Interviewer: A tryptophan sits among the helices of this site on tRNA delta-isopentenylpyrophosphate transferase from Methylobacteriaceae, with arginines and aspartates nearby.

The target sequence is: MTAAAKIKEVLERYGETYDARKGGTVWEVQGTPVISHKCLERVAAKAGIAFEKPTILRAERDEAVIMVAGSLDKRSEWSIGEALVNVNYRVSGKQAAYVYAMAEKRGKDRVILKLVELHGLAYSEEEADEFKKAGRQQDDTVDPDVAANEFIASCKKRIADAPDTATLAGWWNTDERRQAFRDFDLNDDECRELQQLVTARVEALKPRAVS

The starting design, a 94-residue minibinder, is: SEELEEYKKRYEELVEDLKIILKNDVFSLESIADFIYIALNKIADYLTEEPKDRLIELVREAQEENKDKDEEVQEELEKLIEIIEDIYERKKKQ

Structure prediction before any mutation:
């Protein structure tokens, strides 16, 4: 039985549809199926998974490590979710509540996958975000329009958050950044908007003549 | 007309942005070429020799402002002029 066939069987058992189209329940990341977080929450509710109170293992301003445990019938599973700001959880505005919520979601989704026997066959949507920390912004199995918009938003954030011109230029001048614009198929208006933001940021970051 | 006014606006934006880019030596030649290529697409329907001549003039002004700098700076600015001319020729064939 293929991984896709097994995932479809489990989703249908719990009243969900395997839908690989834009905005659907399942897509692929580097050849591995990924299931939406909302779909997993509905599966957990329909299956009757009982979650225990989470255990906070680490609680910092910019990091959370949370253990989640749950049961289904006679089986119990646990998993650890972690979120570290700007390492495997990219945000602007450093709200600790989002870090804790993200870590809990990651742990919870892993527990769901384990209890419904999909662990090792599929990732959750929240786990897929962890793969983006290595600099790759695009996921070939995500809806191209959604991926491009998320990439543009990440570029705008990077430009706005750049601490100096060397950091901004060090990213902007790379072949990887240029190739990413082509890979996400940004149109001329999108590229031009980002170029103008970079130009404005460079002017805003000009060093003062102090020396 | 509205089309002519939009062209003038885009052309003026191109000129002002290039001035900023040339004053900041942190942009690579490839990044400047990408900027010029995309910006010229926005005026391609009204493309005359004036934008090319003006862009080259801006680069020549930058060469003069940096005449006391090393030869590598002058070589890069001369390459940029060649890139502007090449982009312009390619767009005329479109």

How do they meet?

Designer: Every structure and outcome here is a model's prediction, untested by experiment. That tryptophan is the target's Trp172, and the binder's Phe27 rests against it, Val198 and Val202. On either side of Phe27, in the same loop, Val26 and Ser28 hydrogen-bond to the target's Asn173. The binder's first two helices add salt bridges, from Asp17 to Arg192, Asp34 to Arg178 and Lys42 to Asp189.

Interviewer: Mutations are always in the binder. What happens with p.Asp17Tyr, p.Phe27Asn, p.Phe35Gln and p.Asn41His?

Designer: That mutant ranks far worse than the start and has no reliable pose. It removes the charge that pairs with the target's Arg192 and the ring that lies against Trp172. Either loss could matter, but the mutations can't be separated.

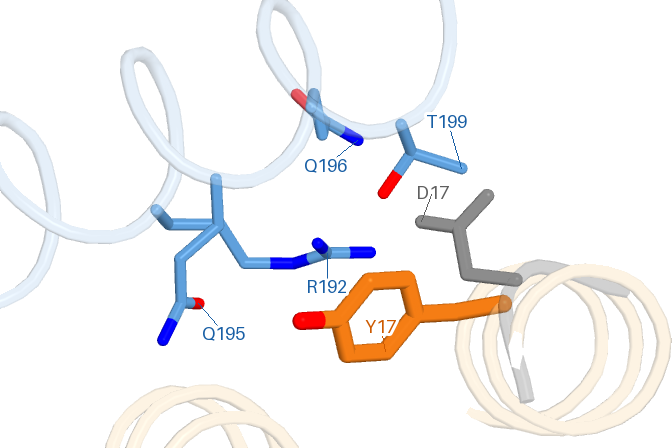
Here p.Asp17Tyr is shown near the target's Arg192 and Gln195, with old side chains gray, new ones orange and target residues blue. The close-ups each come from a single predicted structure, whose polar contacts are dashed; a bond that most other predictions lack is treated as absent in the text.

Interviewer: And p.Leu14Asp, p.Asp17Gln, p.Ile20Lys and p.Asp34Gln?

Designer: They come out far behind in the prediction, with no dependable placement. Glutamine can't replace the aspartates' salt bridges to the target's Arg192 and Arg178. Leu14 and Ile20 also become charged, which may disturb packing.

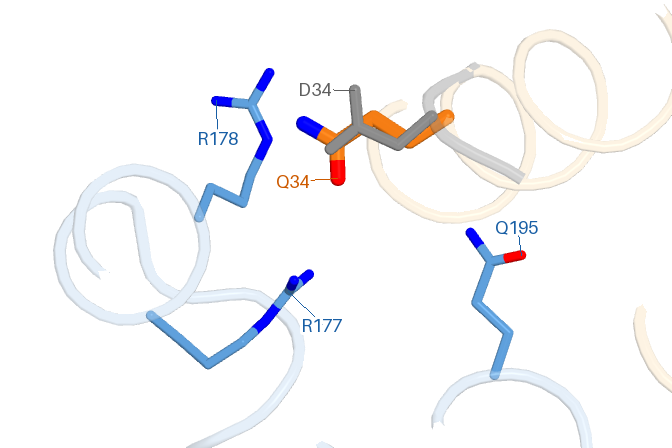
The mutation p.Asp34Gln appears with the target's Arg177, Arg178 and Gln195.

Interviewer: What about p.Glu13Tyr, p.Val26Leu, p.Phe27Lys and p.Glu30Leu?

Designer: The set is predicted to diminish binding sharply, and the model can't settle on a pose. One plausible cause is that lysine brings a charge to the nonpolar patch Phe27 covers in the start.

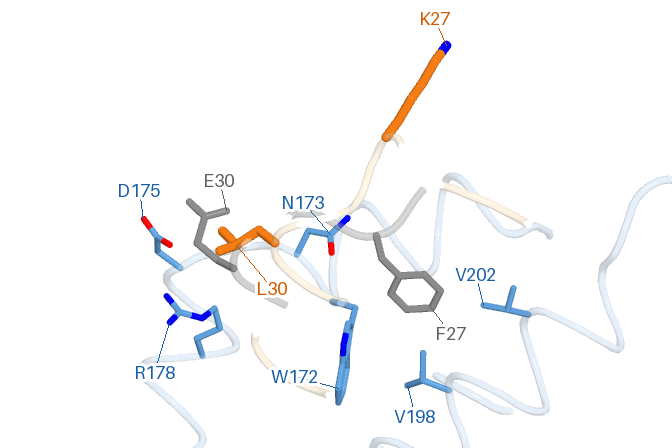
The mutations p.Phe27Lys and p.Glu30Leu are drawn near the target's Trp172, Arg178, Val198 and Val202.

Interviewer: How do p.Phe35Gln and p.Ala39Arg fare?

Designer: This mutant ranks better and becomes the current lead. Phe35 lies against the target's Gln195, whereas Gln35 only grazes it and Trp172. Arg39 reaches farther than alanine and packs along the target's Arg192, despite their like charges. The binder shifts, giving up contact between Phe27 and Val202 while its Arg10 gains a salt bridge to Asp189. The benefit may come from that whole rearrangement.

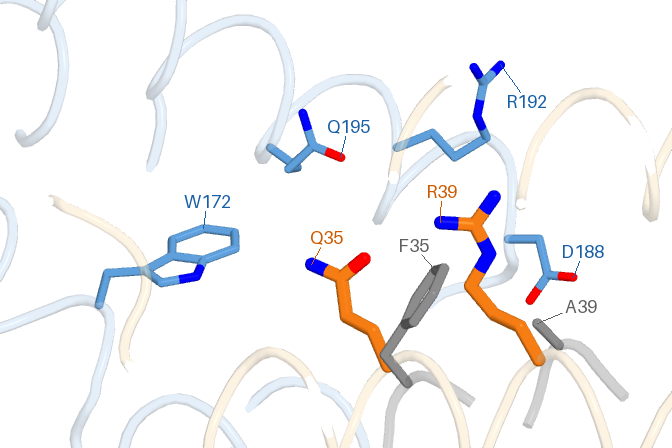
The pair p.Phe35Gln and p.Ala39Arg is shown with the target's Trp172, Asp188, Arg192 and Gln195.

Interviewer: From there, what do p.Asp25Phe, p.Glu30Pro, p.Arg39Asn and p.Lys42Glu do?

Designer: They rank much worse, leaving the pose uncertain. In the current lead, Glu30 pairs with the target's Arg178 and Lys42 with Asp188. Proline removes the first charge and may distort the helix, while Glu42 would face another acid.

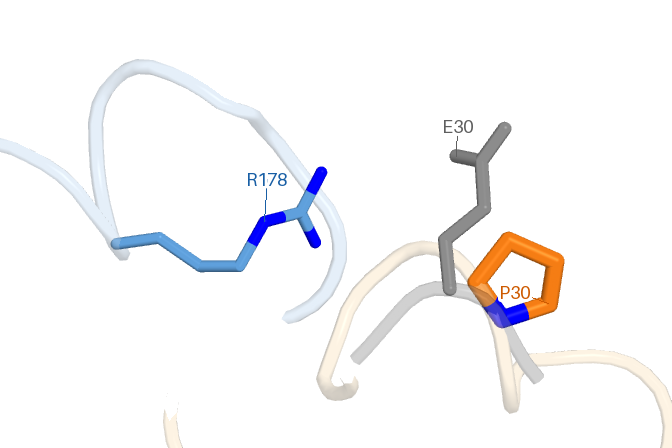
This view shows p.Glu30Pro beside the target's Arg178.

Interviewer: What about p.Val26Ile with p.Lys42Arg?

Designer: That pair falls far behind in the prediction. Val26 nestles among the target's Thr165, Leu168, Ala169, Val198 and Val202. Ile26 keeps the backbone bond to Asn173 but packs only against Ala169 and Val202, suggesting a poorer fit. Arg42 retains the Asp188 salt bridge and adds a hydrogen bond to Leu186's backbone, while Glu30 loses Arg178. I suspect the isoleucine, though it isn't tested alone.

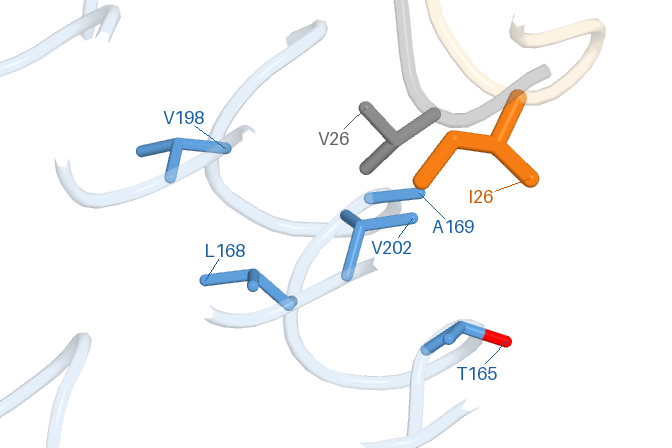
The mutation p.Val26Ile sits among the target's Thr165, Leu168, Ala169, Val198 and Val202.

Interviewer: And p.Arg10Asn, p.Ile20Gln, p.Ile21Ser and p.Asp34Tyr?

Designer: Predicted binding is greatly diminished, and no trustworthy pose emerges. Arg10 pairs with the target's Asp189, and Asp34 by now with Arg182, so neutral replacements forfeit both salt bridges. The isoleucines that meet Thr199 and Gln195 change too.

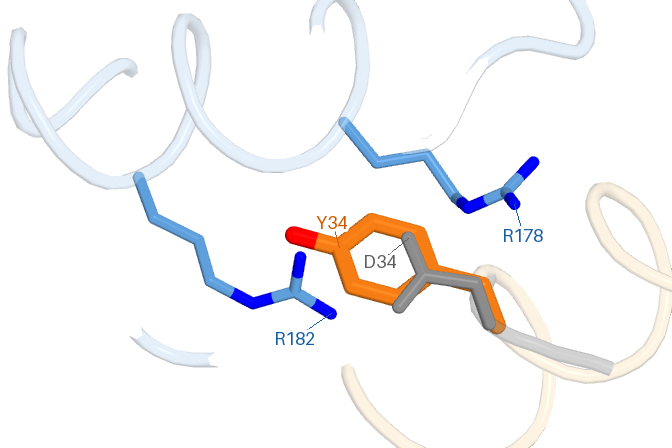
Here p.Asp34Tyr is drawn with the target's Arg178 and Arg182.

Interviewer: What if only those isoleucines change, with p.Ile20Ser and p.Ile21Glu?

Designer: The mutant comes out ahead in the prediction and takes over as the current lead. Ser20 lets go of the target's Thr199 and just brushes Gln195, while Glu21 packs against Gln195 as isoleucine does. Elsewhere, Asp17 settles against Arg192 and Ile38 against Arg182. Polar side chains may suit this polar stretch, though the local contacts don't explain much.

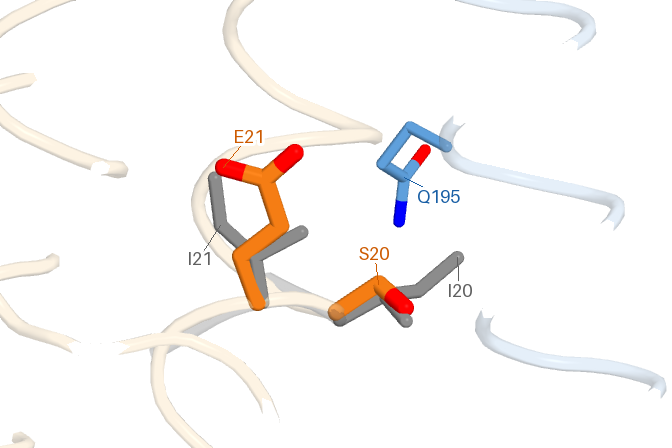
The pair p.Ile20Ser and p.Ile21Glu appears near the target's Gln195.

Interviewer: How about p.Ser20Glu and p.Ile38Tyr?

Designer: Together they rank worse. Glu20 finds no lasting partner. Tyr38 keeps isoleucine's contact with the target's Arg182, adds Cys191 and hydrogen-bonds to Leu186's backbone. Those added contacts don't account for the decline.

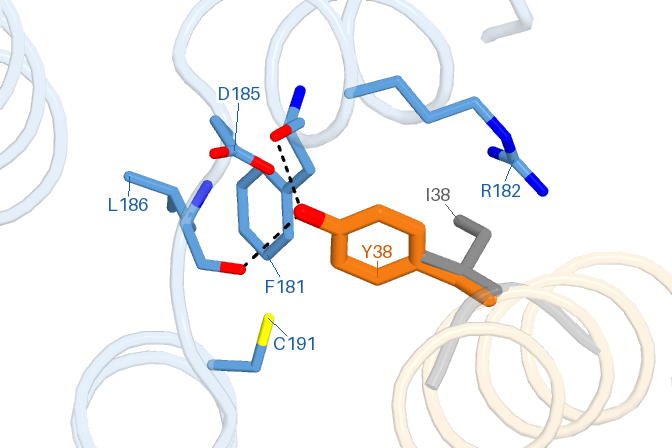
The mutation p.Ile38Tyr is shown with the target's Arg182, Leu186 and Cys191.

Interviewer: What comes of p.Arg10Phe and p.Glu21Met?

Designer: They are predicted to diminish binding substantially. Arg10 lies against the target's Asp188 and pairs with Asp189, but Phe10 only skims Asp188. Met21 still meets Gln195, and the shifted binder loses contact between Ile38 and Arg182. An uncharged ring seems a poor partner for those aspartates.

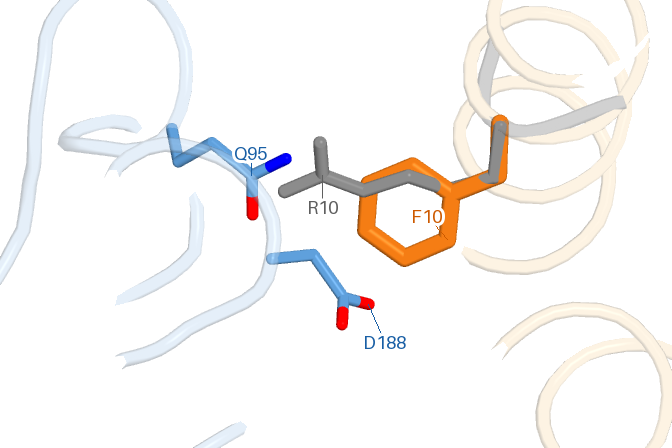
This close-up shows p.Arg10Phe with the target's Gln95 and Asp188.

Interviewer: And p.Glu16Arg with p.Arg39Lys?

Designer: The mutant ranks far worse, without a convincing pose. Glu16 forms a salt bridge with the target's Arg192, so reversing its charge probably brings repulsion. Lys39 stays positive but lacks the flat guanidinium group that may help Arg39 pack against Asp188 and Arg192.

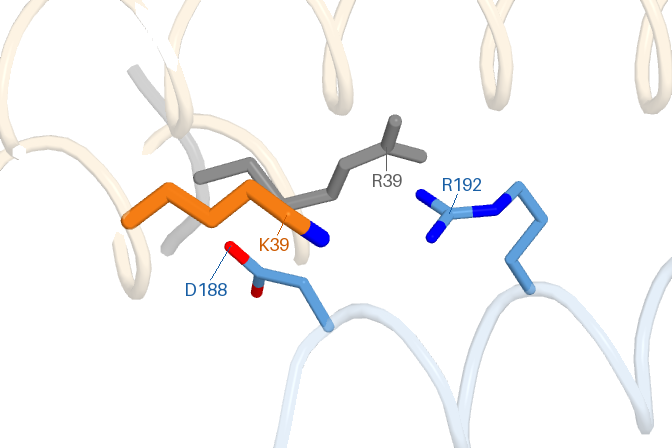
Here p.Arg39Lys lies near the target's Asp188 and Arg192.

Interviewer: What about p.Val26Leu and p.Tyr37Met?

Designer: They land far behind in the prediction, and the placement is unreliable. Tyr37 has no steady target contact, whereas Val26 fits against Thr165, Ala169, Val198 and Val202. Leucine may be too large there, although Met37 could affect the binder's own fold.

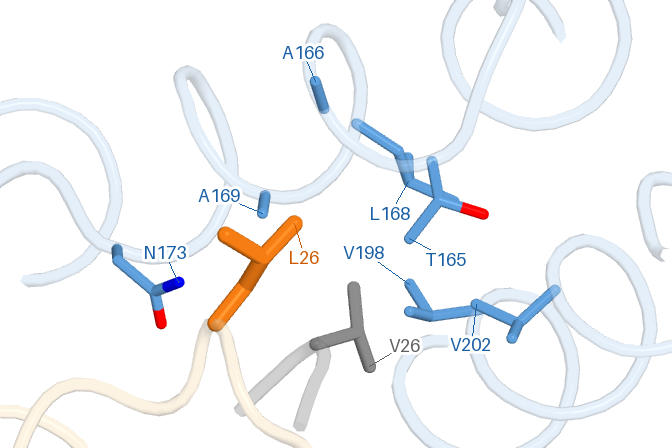
The mutation p.Val26Leu is drawn with the target's Thr165, Ala169, Val198 and Val202.

Interviewer: How do p.Glu21Leu and p.Ser31Asp compare?

Designer: They rank much worse. Leu21 still touches the target's Gln195. Ser31 hydrogen-bonds to Asn173 and Arg178, while Asp31 forms salt bridges with Arg177 and Arg178 instead. That sounds attractive, but the binder moves, Asp34 loses Arg178 and Arg182, and Ile38 also leaves Arg182. The new pairing may come at the expense of the existing network.

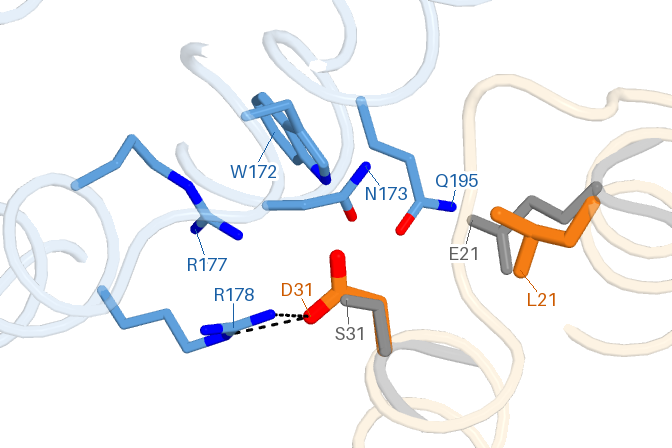
The pair p.Ser31Asp and p.Glu21Leu appears with the target's Asn173, Arg177, Arg178 and Gln195.

Interviewer: And p.Arg10Glu plus p.Phe27Leu?

Designer: A steep drop in binding is predicted, with no clear pose. Glu10 would bring negative charge to the target's Asp188 and Asp189, and leucine offers less surface than Phe27 to Trp172, Gln195 and Val198. Either could be responsible.

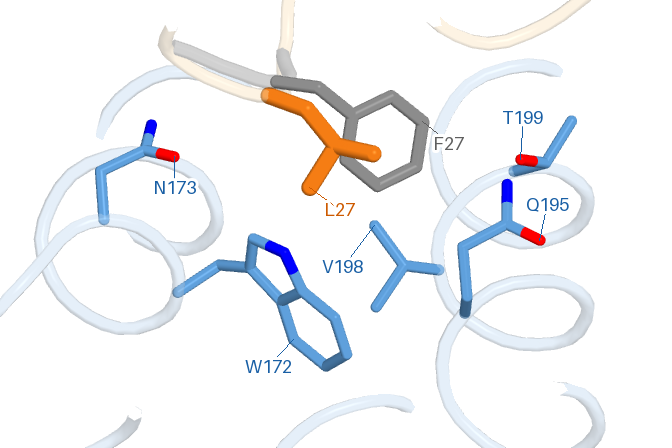
This view shows p.Phe27Leu near the target's Trp172, Gln195 and Val198.

Interviewer: What do p.Val26Tyr, p.Ser28Tyr, p.Ser31Thr and p.Lys93Glu give?

Designer: A mutant that ranks far worse and can't be placed with confidence. Val26, Ser28 and Ser31 all hydrogen-bond to the target's Asn173, and bulkier side chains probably crowd that close approach. Lys93 has no regular target contact.

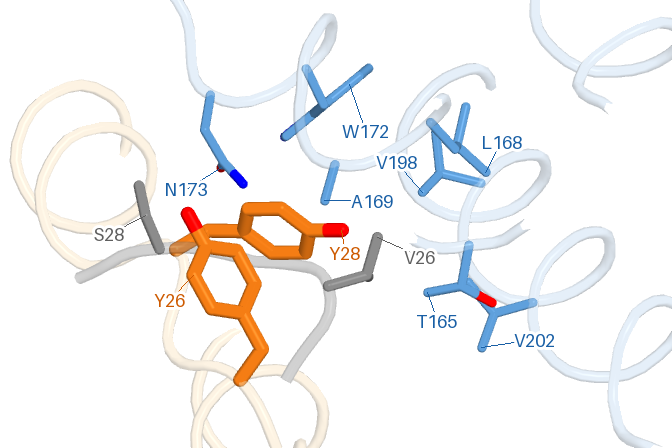
The mutations p.Val26Tyr and p.Ser28Tyr are shown around the target's Ala169, Trp172 and Asn173.

Interviewer: What about p.Ser20Glu, p.Glu21Gln, p.Leu29Tyr and p.Lys42Arg?

Designer: This set is predicted to boost binding and becomes the current lead. In a shifted pose, Glu20 reaches the target's Thr199, and Gln21 turns a packing contact with Gln195 into a hydrogen bond. Arg39 also bonds to Gln195, which Phe27 leaves. Arg42 keeps lysine's Asp188 salt bridge and adds a bond to Leu186's backbone. Position 29 stays off the interface. Glu20 and Arg42 each appear in an earlier mutant that falls behind, so their company seems to matter, and no single mutation earns the credit.

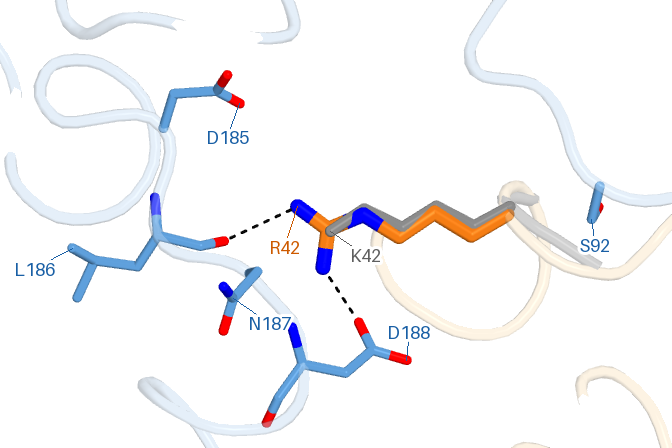
Here p.Lys42Arg is drawn with the target's Leu186, Asn187 and Asp188.

Interviewer: And p.Glu16Leu with p.Asp45Ser?

Designer: The ranking is about level, so the current lead stays. Leu16 gives up the salt bridge to the target's Arg192, and neither residue at 45 holds a target contact. The pose shifts and Arg39 loses Gln195. Perhaps the binder's Glu13 and Asp17, which also pair with Arg192 in the current lead, make Glu16 dispensable.

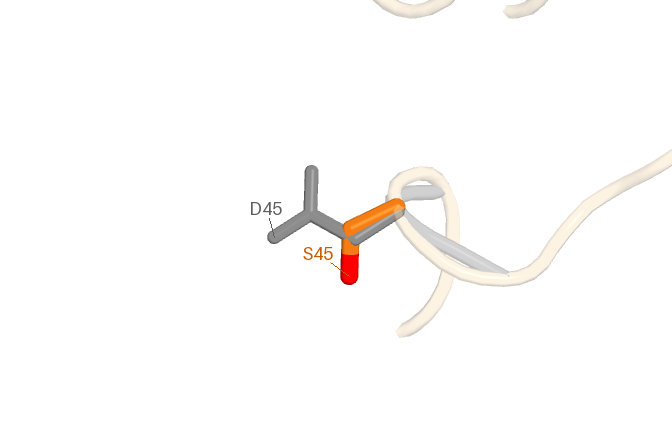
The mutation p.Asp45Ser is shown with no target residue close enough to draw.

Interviewer: What happens with p.Ser1Gln and p.Arg39Glu?

Designer: They come out far behind in the prediction. Position 1 stays clear of the target. Glu39 might seem a natural partner for the target's Arg192, yet it makes no steady contact, losing arginine's packing there and its bond to Gln195. As the binder shifts, Arg10, Gln21 and Ile38 lose contacts too. Arginine's reach and hydrogen bonding apparently outweigh the nearby like charge.

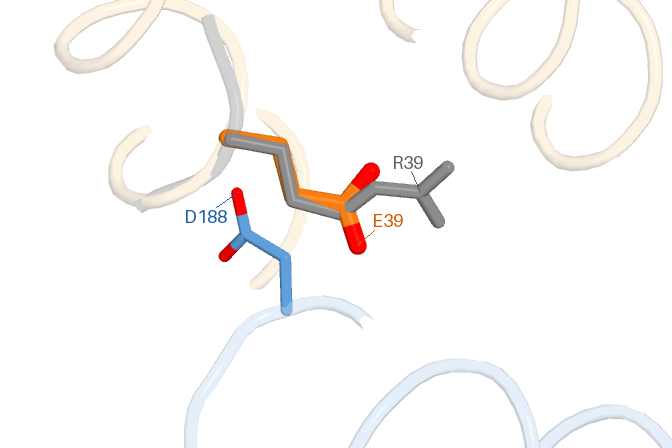
This close-up shows p.Arg39Glu near the target's Asp188.

Interviewer: Which design is best overall?

Designer: The current lead, which ranks far better than the start and has a confidently predicted interface. Relative to the start, it carries p.Ile20Glu, p.Ile21Gln, p.Leu29Tyr, p.Phe35Gln, p.Ala39Arg and p.Lys42Arg.

Its sequence is: SEELEEYKKRYEELVEDLKEQLKNDVFSYESIADQIYIRLNRIADYLTEEPKDRLIELVREAQEENKDKDEEVQEELEKLIEIIEDIYERKKKQ

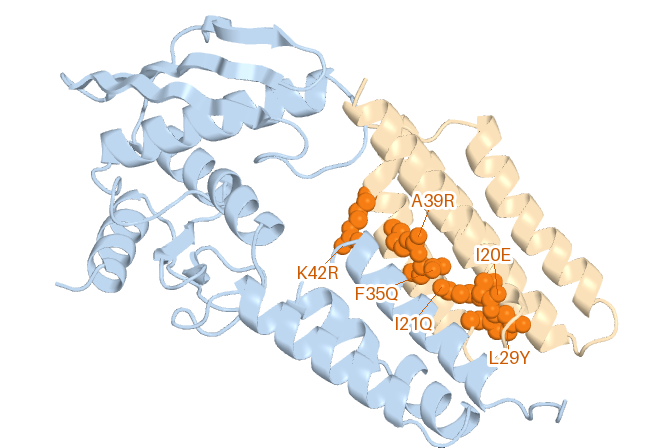
The final complex has the target in pale blue, the binder in pale orange and side chains that differ from the start as orange spheres.

Interviewer: So what does this target want from a binder?

Designer: Mutations come in groups, so these are inferences. The predictions favor a compact loop, with the binder's Val26 in the hollow around the target's Ala169 and Val202, Phe27 against Trp172 and Val198, and small serines at 28 and 31 bonding to Asn173.

Around that, they favor matched charges: the binder's Arg10 facing Asp189, a positive residue at 42 facing Asp188, acids at 13 and 17 facing Arg192, and Asp34, supported by Ile38, facing Arg182. Arginine at 39 and a polar residue at 21 suit the target's Gln195.

They disfavor enlarging Val26, replacing Phe27 or Arg39, crowding Asn173, and reversing the charges in salt bridges. A new contact deserves caution when it displaces the ones already holding the binder in place.